# Reading a minibinder interface, swap by swap

The target is [ribosomal protein bS18]-alanine N-acetyltransferase from Desulfobacterales.

Target sequence: MMDGWRVEAMTEESIDPVVAIETASFLNPWSKLCFLEELSFKDSHNFILKLENSIQAYQIVAYLCCRVLVDELHILKLAVHPEHRRKGIATGFLSHCLNTFGTQQIKTVILDVRSSNSAAIGLYQKLDFQIIGQRPNYYFDTGESAFLMRKIY

Starting minibinder: SREELREAVREFVREAEEIDADDYERRFELLMRFVRELVRRGLLKNPGEVLRELIEAMEEAGFPEEEILEVATMYLRYIGQ

All structures and binding outcomes here are computed predictions, and none has been measured.

## Helix 4 and the tail

What does E49Q+Y78K do to the starting design, our first reference? Binder E49 only grazes target L33, while binder Y78 rests against target Y138 and F140 and hydrogen-bonds to the Y138 backbone.

Result: The variant is inferior by the score. K78 keeps the same partners, and target F140 trades its contact with binder L44 for one with R36. These small shifts do not clearly explain the decline.

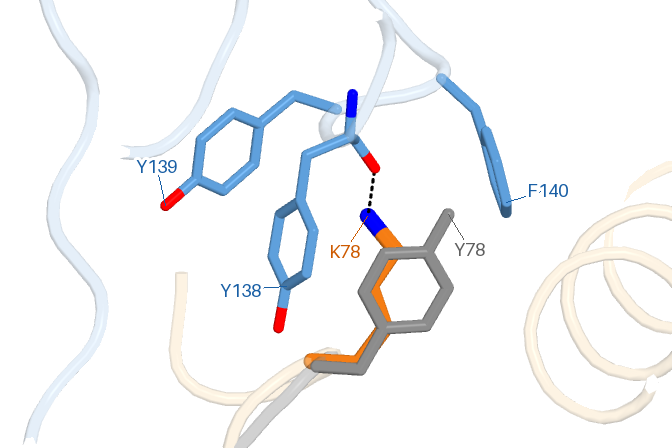
Y78K beside target Y138, Y139 and F140, with the old side chain gray, the new one orange and target residues blue. These views use one predicted model apiece and draw its polar contacts as dashes; some don't hold up in repeat predictions, and the text doesn't count them.

How does L76I+R77M fare? Binder L76 lies against target W30 and the target's own L76. Binder R77 also touches target L76, hydrogen-bonds to target H74 and forms a salt bridge with target D112.

Result: By the model, this variant is far less likely to bind. It cannot be placed reliably, so its contacts are unknown. Methionine has no charge to offer target D112, a plausible cost, though the branched isoleucine may also fit poorly.

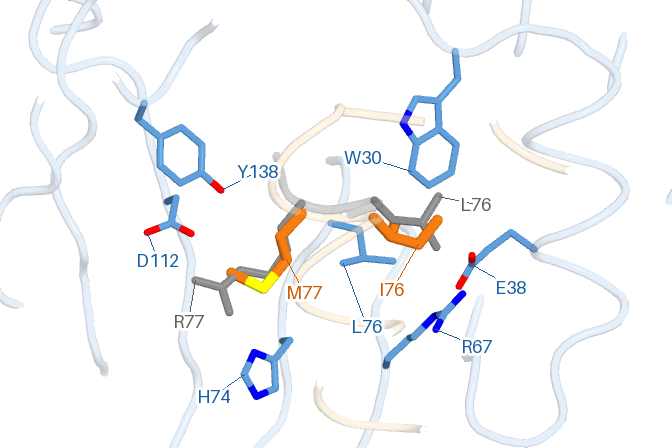
L76I+R77M near target W30, H74, L76 and D112.

What if the same two positions become L76R+R77L, exchanging the leucine at target W30 with the arginine at target D112?

Result: A weaker binder is expected, again with no dependable placement. The composition is unchanged, which suggests that it matters where the charge and the hydrophobic group sit.

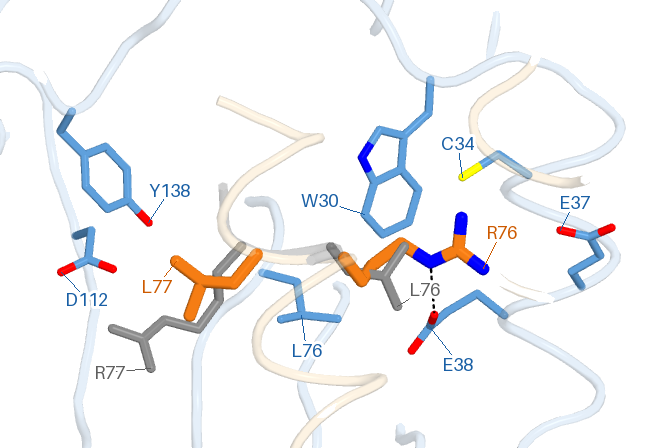
L76R+R77L near target W30, E38, L76 and D112.

What about L76P+G80P? Binder L76 contacts target W30 and L76, and binder G80, just past the helix, hydrogen-bonds through its backbone to target K77.

Result: The variant is far inferior by the score, and its position on the target is uncertain. Proline lacks a backbone NH and restricts the chain, so it could distort the helix, the tail or both.

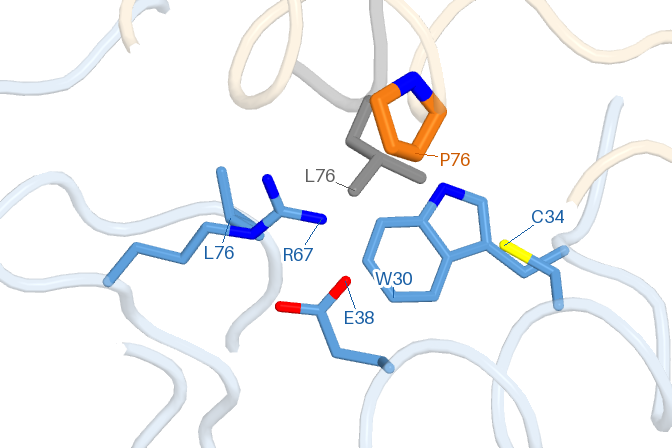
L76P near target W30, C34, E38, R67 and L76.

How does the interface respond to E70A+Y78Q? Binder E70 leans on target L69, and binder Y78 meets target Y138 and F140.

Result: This variant is superior by the score and becomes the reference. A70 hardly reaches target L69. Q78 gives up target F140 but keeps its contacts with Y138, adding a hydrogen bond from its own backbone. That bond may help, as may removing a charge beside a leucine, but the swaps are not tested separately.

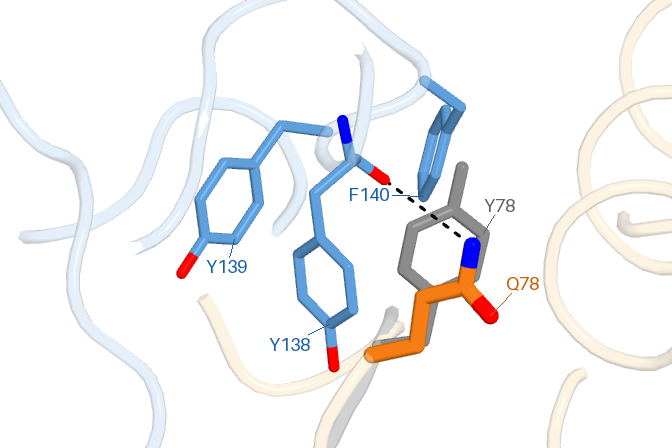
Y78Q beside target Y138, Y139 and F140.

## Helix 2 and the following loop

What comes of F28L+N46D? Binder F28 sits against target R135 and Y138, while N46, in the binder's loop, only brushes target L33.

Result: The model finds this variant far more likely to bind, and both swaps carry forward. L28 keeps the same partners. D46 touches target L33 and hydrogen-bonds to target S31, which binder P47 and G48 now also engage, while binder L51 reaches target E37. Aspartate is a good acceptor for a serine hydroxyl and may anchor the loop, although L28 could share the credit.

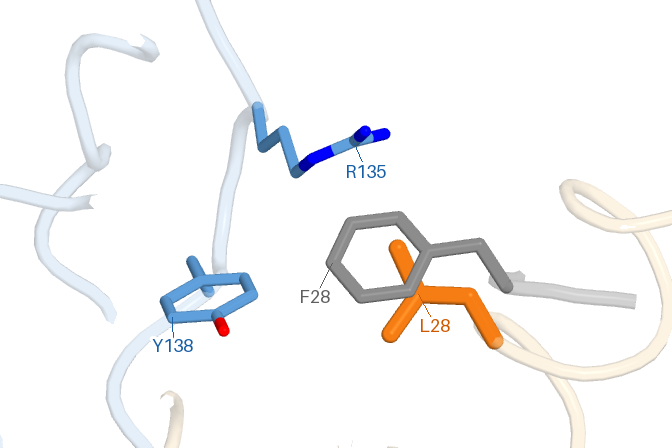
F28L beside target R135 and Y138.

## Helix 4 and its neighbours

What happens with L51F+R77P? Binder L51 touches target E37, and binder R77 engages target H74, L76 and D112.

Result: A far weaker binder is expected. F51 adds target F41, and P77 touches target L76 and Y138, but the polar links to target H74 and D112 vanish. Binder P47 and G48 also let go of target S31. The lost bonds and a proline within the helix probably outweigh the added packing.

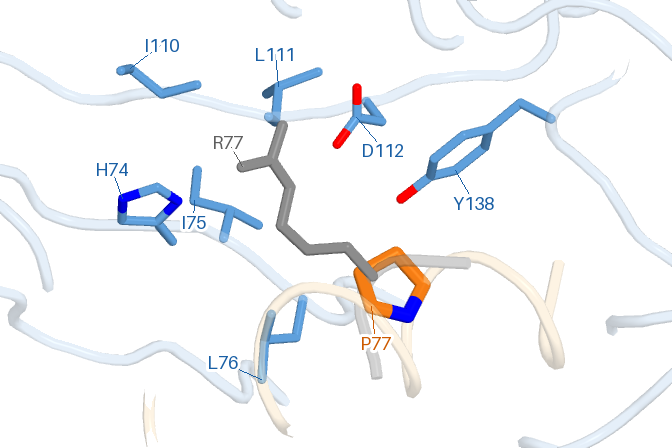
R77P near target H74, L76, D112 and Y138.

How do two arginines, M32R+T73R, compare with the reference? Binder M32 rests on target Y138, and binder T73 on target L69 and H74.

Result: By the score, the variant is far inferior, and no trustworthy bound arrangement emerges. Long, charged side chains may not fit these packing sites, though either swap alone could be responsible.

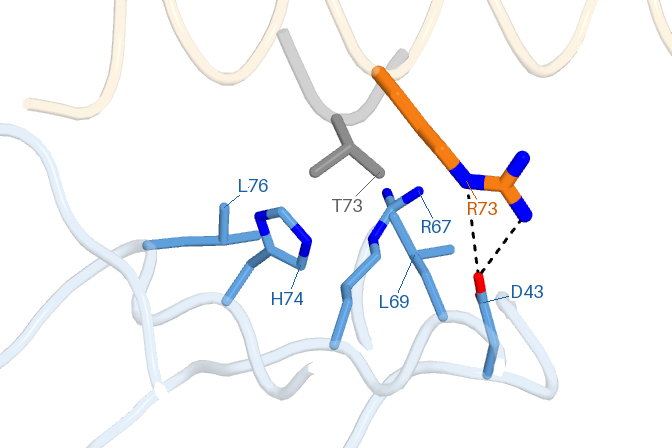
T73R near target D43, R67, L69 and H74.

What does L76F+Q81L bring? Binder L76 touches target W30 and L76. Binder Q81 makes backbone hydrogen bonds with target N28 and R114 and lies against target Y139.

Result: Binding is less likely, by the model. F76 adds target C34 and E38, while L81 moves to target K77, L78, L111 and D112. The tail's earlier hydrogen bonds disappear, including that from binder G80 to target K77, as does binder G48's bond to target S31. Extra hydrophobic contact apparently fails to repay those losses.

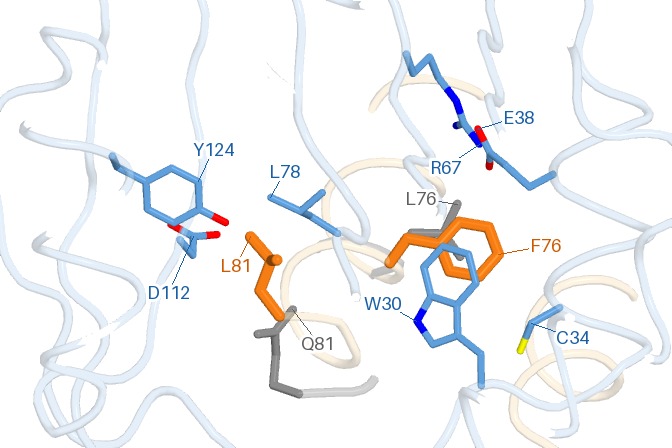
L76F+Q81L near target W30, C34, E38, L78 and D112.

Where does R77K+Q78Y land? Binder R77 bonds with target H74 and D112, and in this reference binder Q78 simply rests against target Y138.

Result: The variant is about level by the score, so the reference stays. Binder K77 retains the hydrogen bond and salt bridge, and Y78 regains target F140 and the bond to the Y138 backbone. Lysine seems able to stand in for arginine, although the two swaps could be offsetting each other.

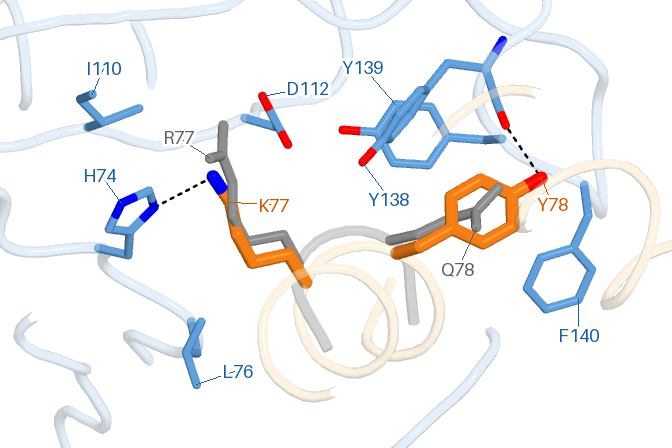
R77K+Q78Y near target H74, D112, Y138 and F140.

What is the effect of R52A+A72V? Binder R52 forms a salt bridge with target E37, while binder A72 scarcely meets target R67.

Result: This is expected to be a weaker binder. A52 has almost no contact with target E37, V72 gains nothing, and binder P47 slips off target S31 and C34. Losing the charge pair is a likely cause.

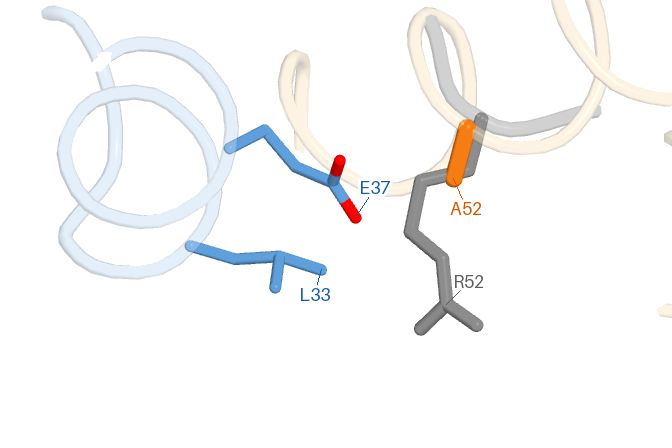
R52A beside target L33 and E37.

And L51I+R77T? Binder L51 lies against target E37, and binder R77 spans target H74, L76 and D112.

Result: The variant is far less likely to bind, by the model. I51 keeps its partner, but T77 hydrogen-bonds to target Y138 in place of the old contacts. The salt bridge from binder E25 to target R135 also goes. Threonine, short and neutral, presumably cannot do what arginine and lysine do here.

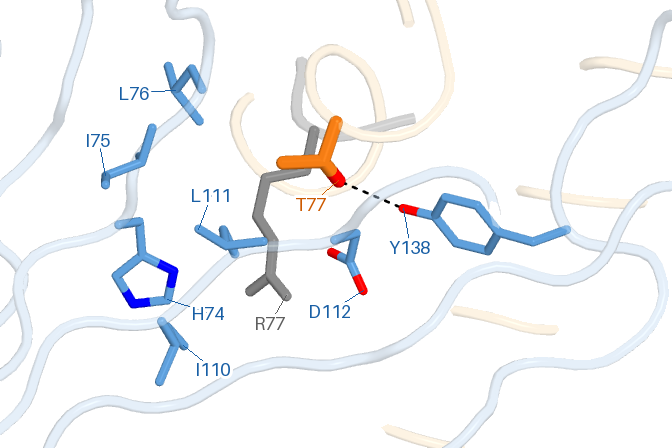
R77T near target H74, L76, D112 and Y138.

## The loop and the starts of helices 3 and 4

What follows from P47N+L69N? Binder P47 touches target S31 and C34, and binder L69 touches target F41, R67 and L69.

Result: A stronger binder is expected, and it becomes the reference. N47 lies against target W30 and hydrogen-bonds to target S31 and the backbones of P29 and S31. N69 still touches target F41 and L69, and bonds to target R67 and the V68 backbone. Asparagine both donates and accepts hydrogen bonds, which may suit these exposed polar groups, though neither swap can be credited alone.

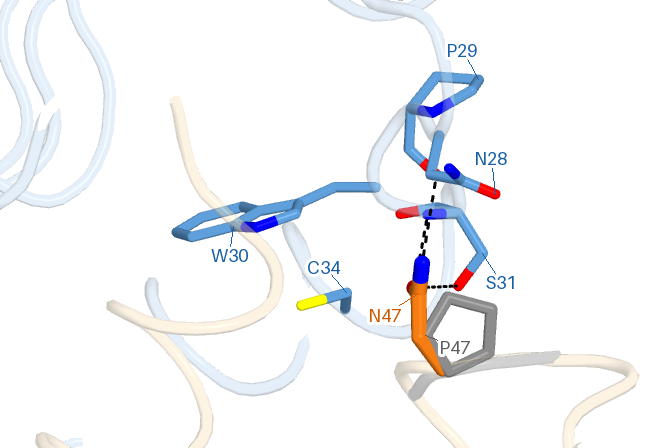
P47N near target P29, W30, S31 and C34.

How does D46P+E49D turn out? Binder D46 hydrogen-bonds to target S31 and touches target L33, which binder E49 only skims.

Result: It is inferior by the score. P46 shifts to target N28 and F140, while binder D49 and N47 make new bonds to target S31. Binder E25 and L28 lose target R135, and binder M32 loses target Y138. The binder seems to reseat itself at the expense of helix 2.

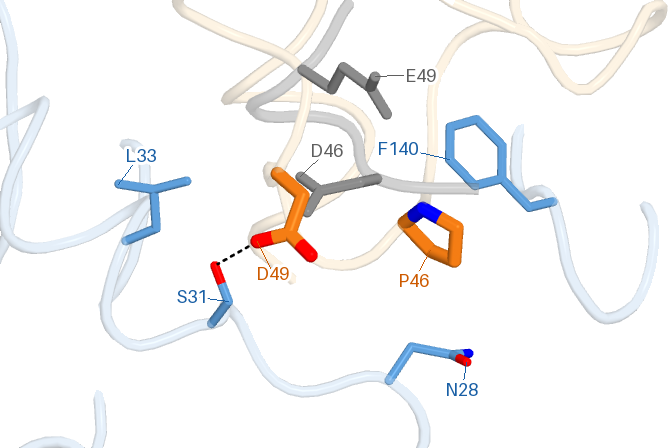
D46P+E49D near target N28, S31, L33 and F140, with the old binder overlaid on the new pose.

What does L44S+E65A change? Binder L44 contacts target F140, and binder E65 forms a salt bridge with target K42.

Result: By the model, binding is about as likely as before, and the reference is kept. Neither new residue holds a lasting contact, and binder D46 loses target L33. These interactions appear dispensable, so a modelled salt bridge need not be an important one.

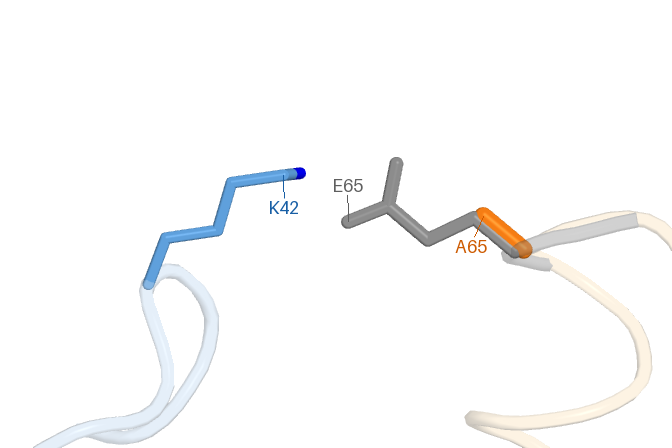
E65A beside target K42.

What should we expect from D46E+E66K? Binder D46 engages target S31 and L33, while binder E66 only just reaches target V70.

Result: The variant is expected to be a weaker binder. The longer E46 bonds to target N28 and comes near the like charge of target D141, while K66 remains marginal. Binder N47 gains contacts with target S31, but helix 2 loses the same contacts as with P46. Both replacements at position 46 accompany this shift, suggesting that aspartate helps set the binder's position.

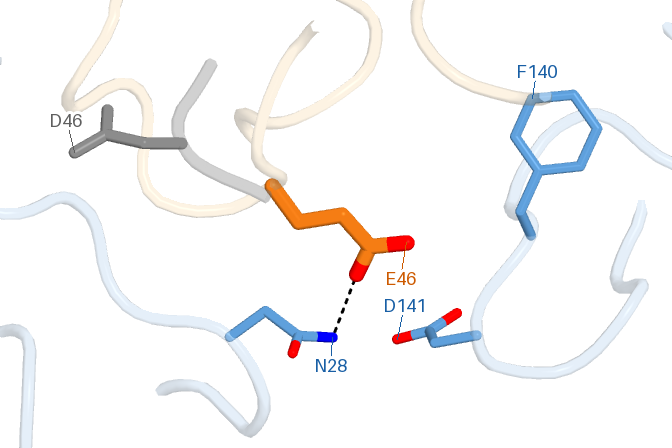
D46E near target N28, F140 and D141, with the old binder overlaid on the new pose.

## The whole interface

The best design carries F28L+N46D+P47N+L69N+E70A+Y78Q. It is far superior to the start by the score, and its interface is predicted with confidence.

Final sequence: SREELREAVREFVREAEEIDADDYERRLELLMRFVRELVRRGLLKDNGEVLRELIEAMEEAGFPEEEINAVATMYLRQIGQ

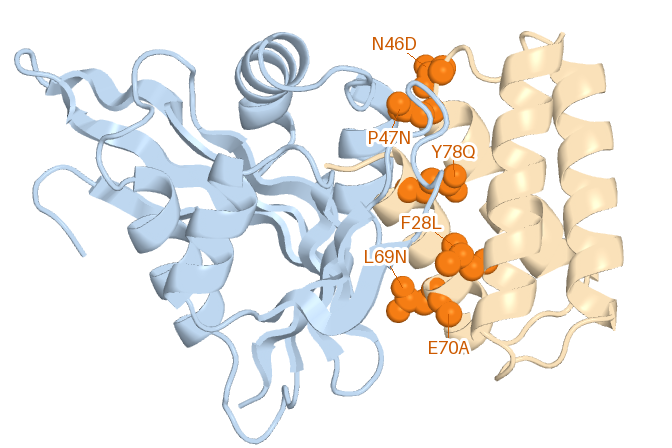
The final complex, with the target pale blue, the binder pale orange and side chains that differ from the start as orange spheres.

So what does this target want? On binder helix 4, the predictions favor a long, positive side chain at 77, arginine or lysine, reaching target H74 and D112. Around it they favor leucine at 76 against target W30 and threonine at 73, with either glutamine or tyrosine workable at 78 beside target Y138.

They also favor short polar side chains: binder D46 and N47 around target S31, and binder N69 at target R67 and V68. The best design keeps binder R52 paired with target E37, along with helix 2's E25 salt bridge to target R135 and its hydrophobic L28 and M32 against target Y138. Binder positions 44 and 65 look more forgiving.

Since the swaps come in pairs, each preference is an inference. Within that limit, the predictions argue against a neutral residue at binder position 77, proline near the end of helix 4, arginine at packing positions 32 and 73, and added bulk that displaces the hydrogen bonds of the loop or tail.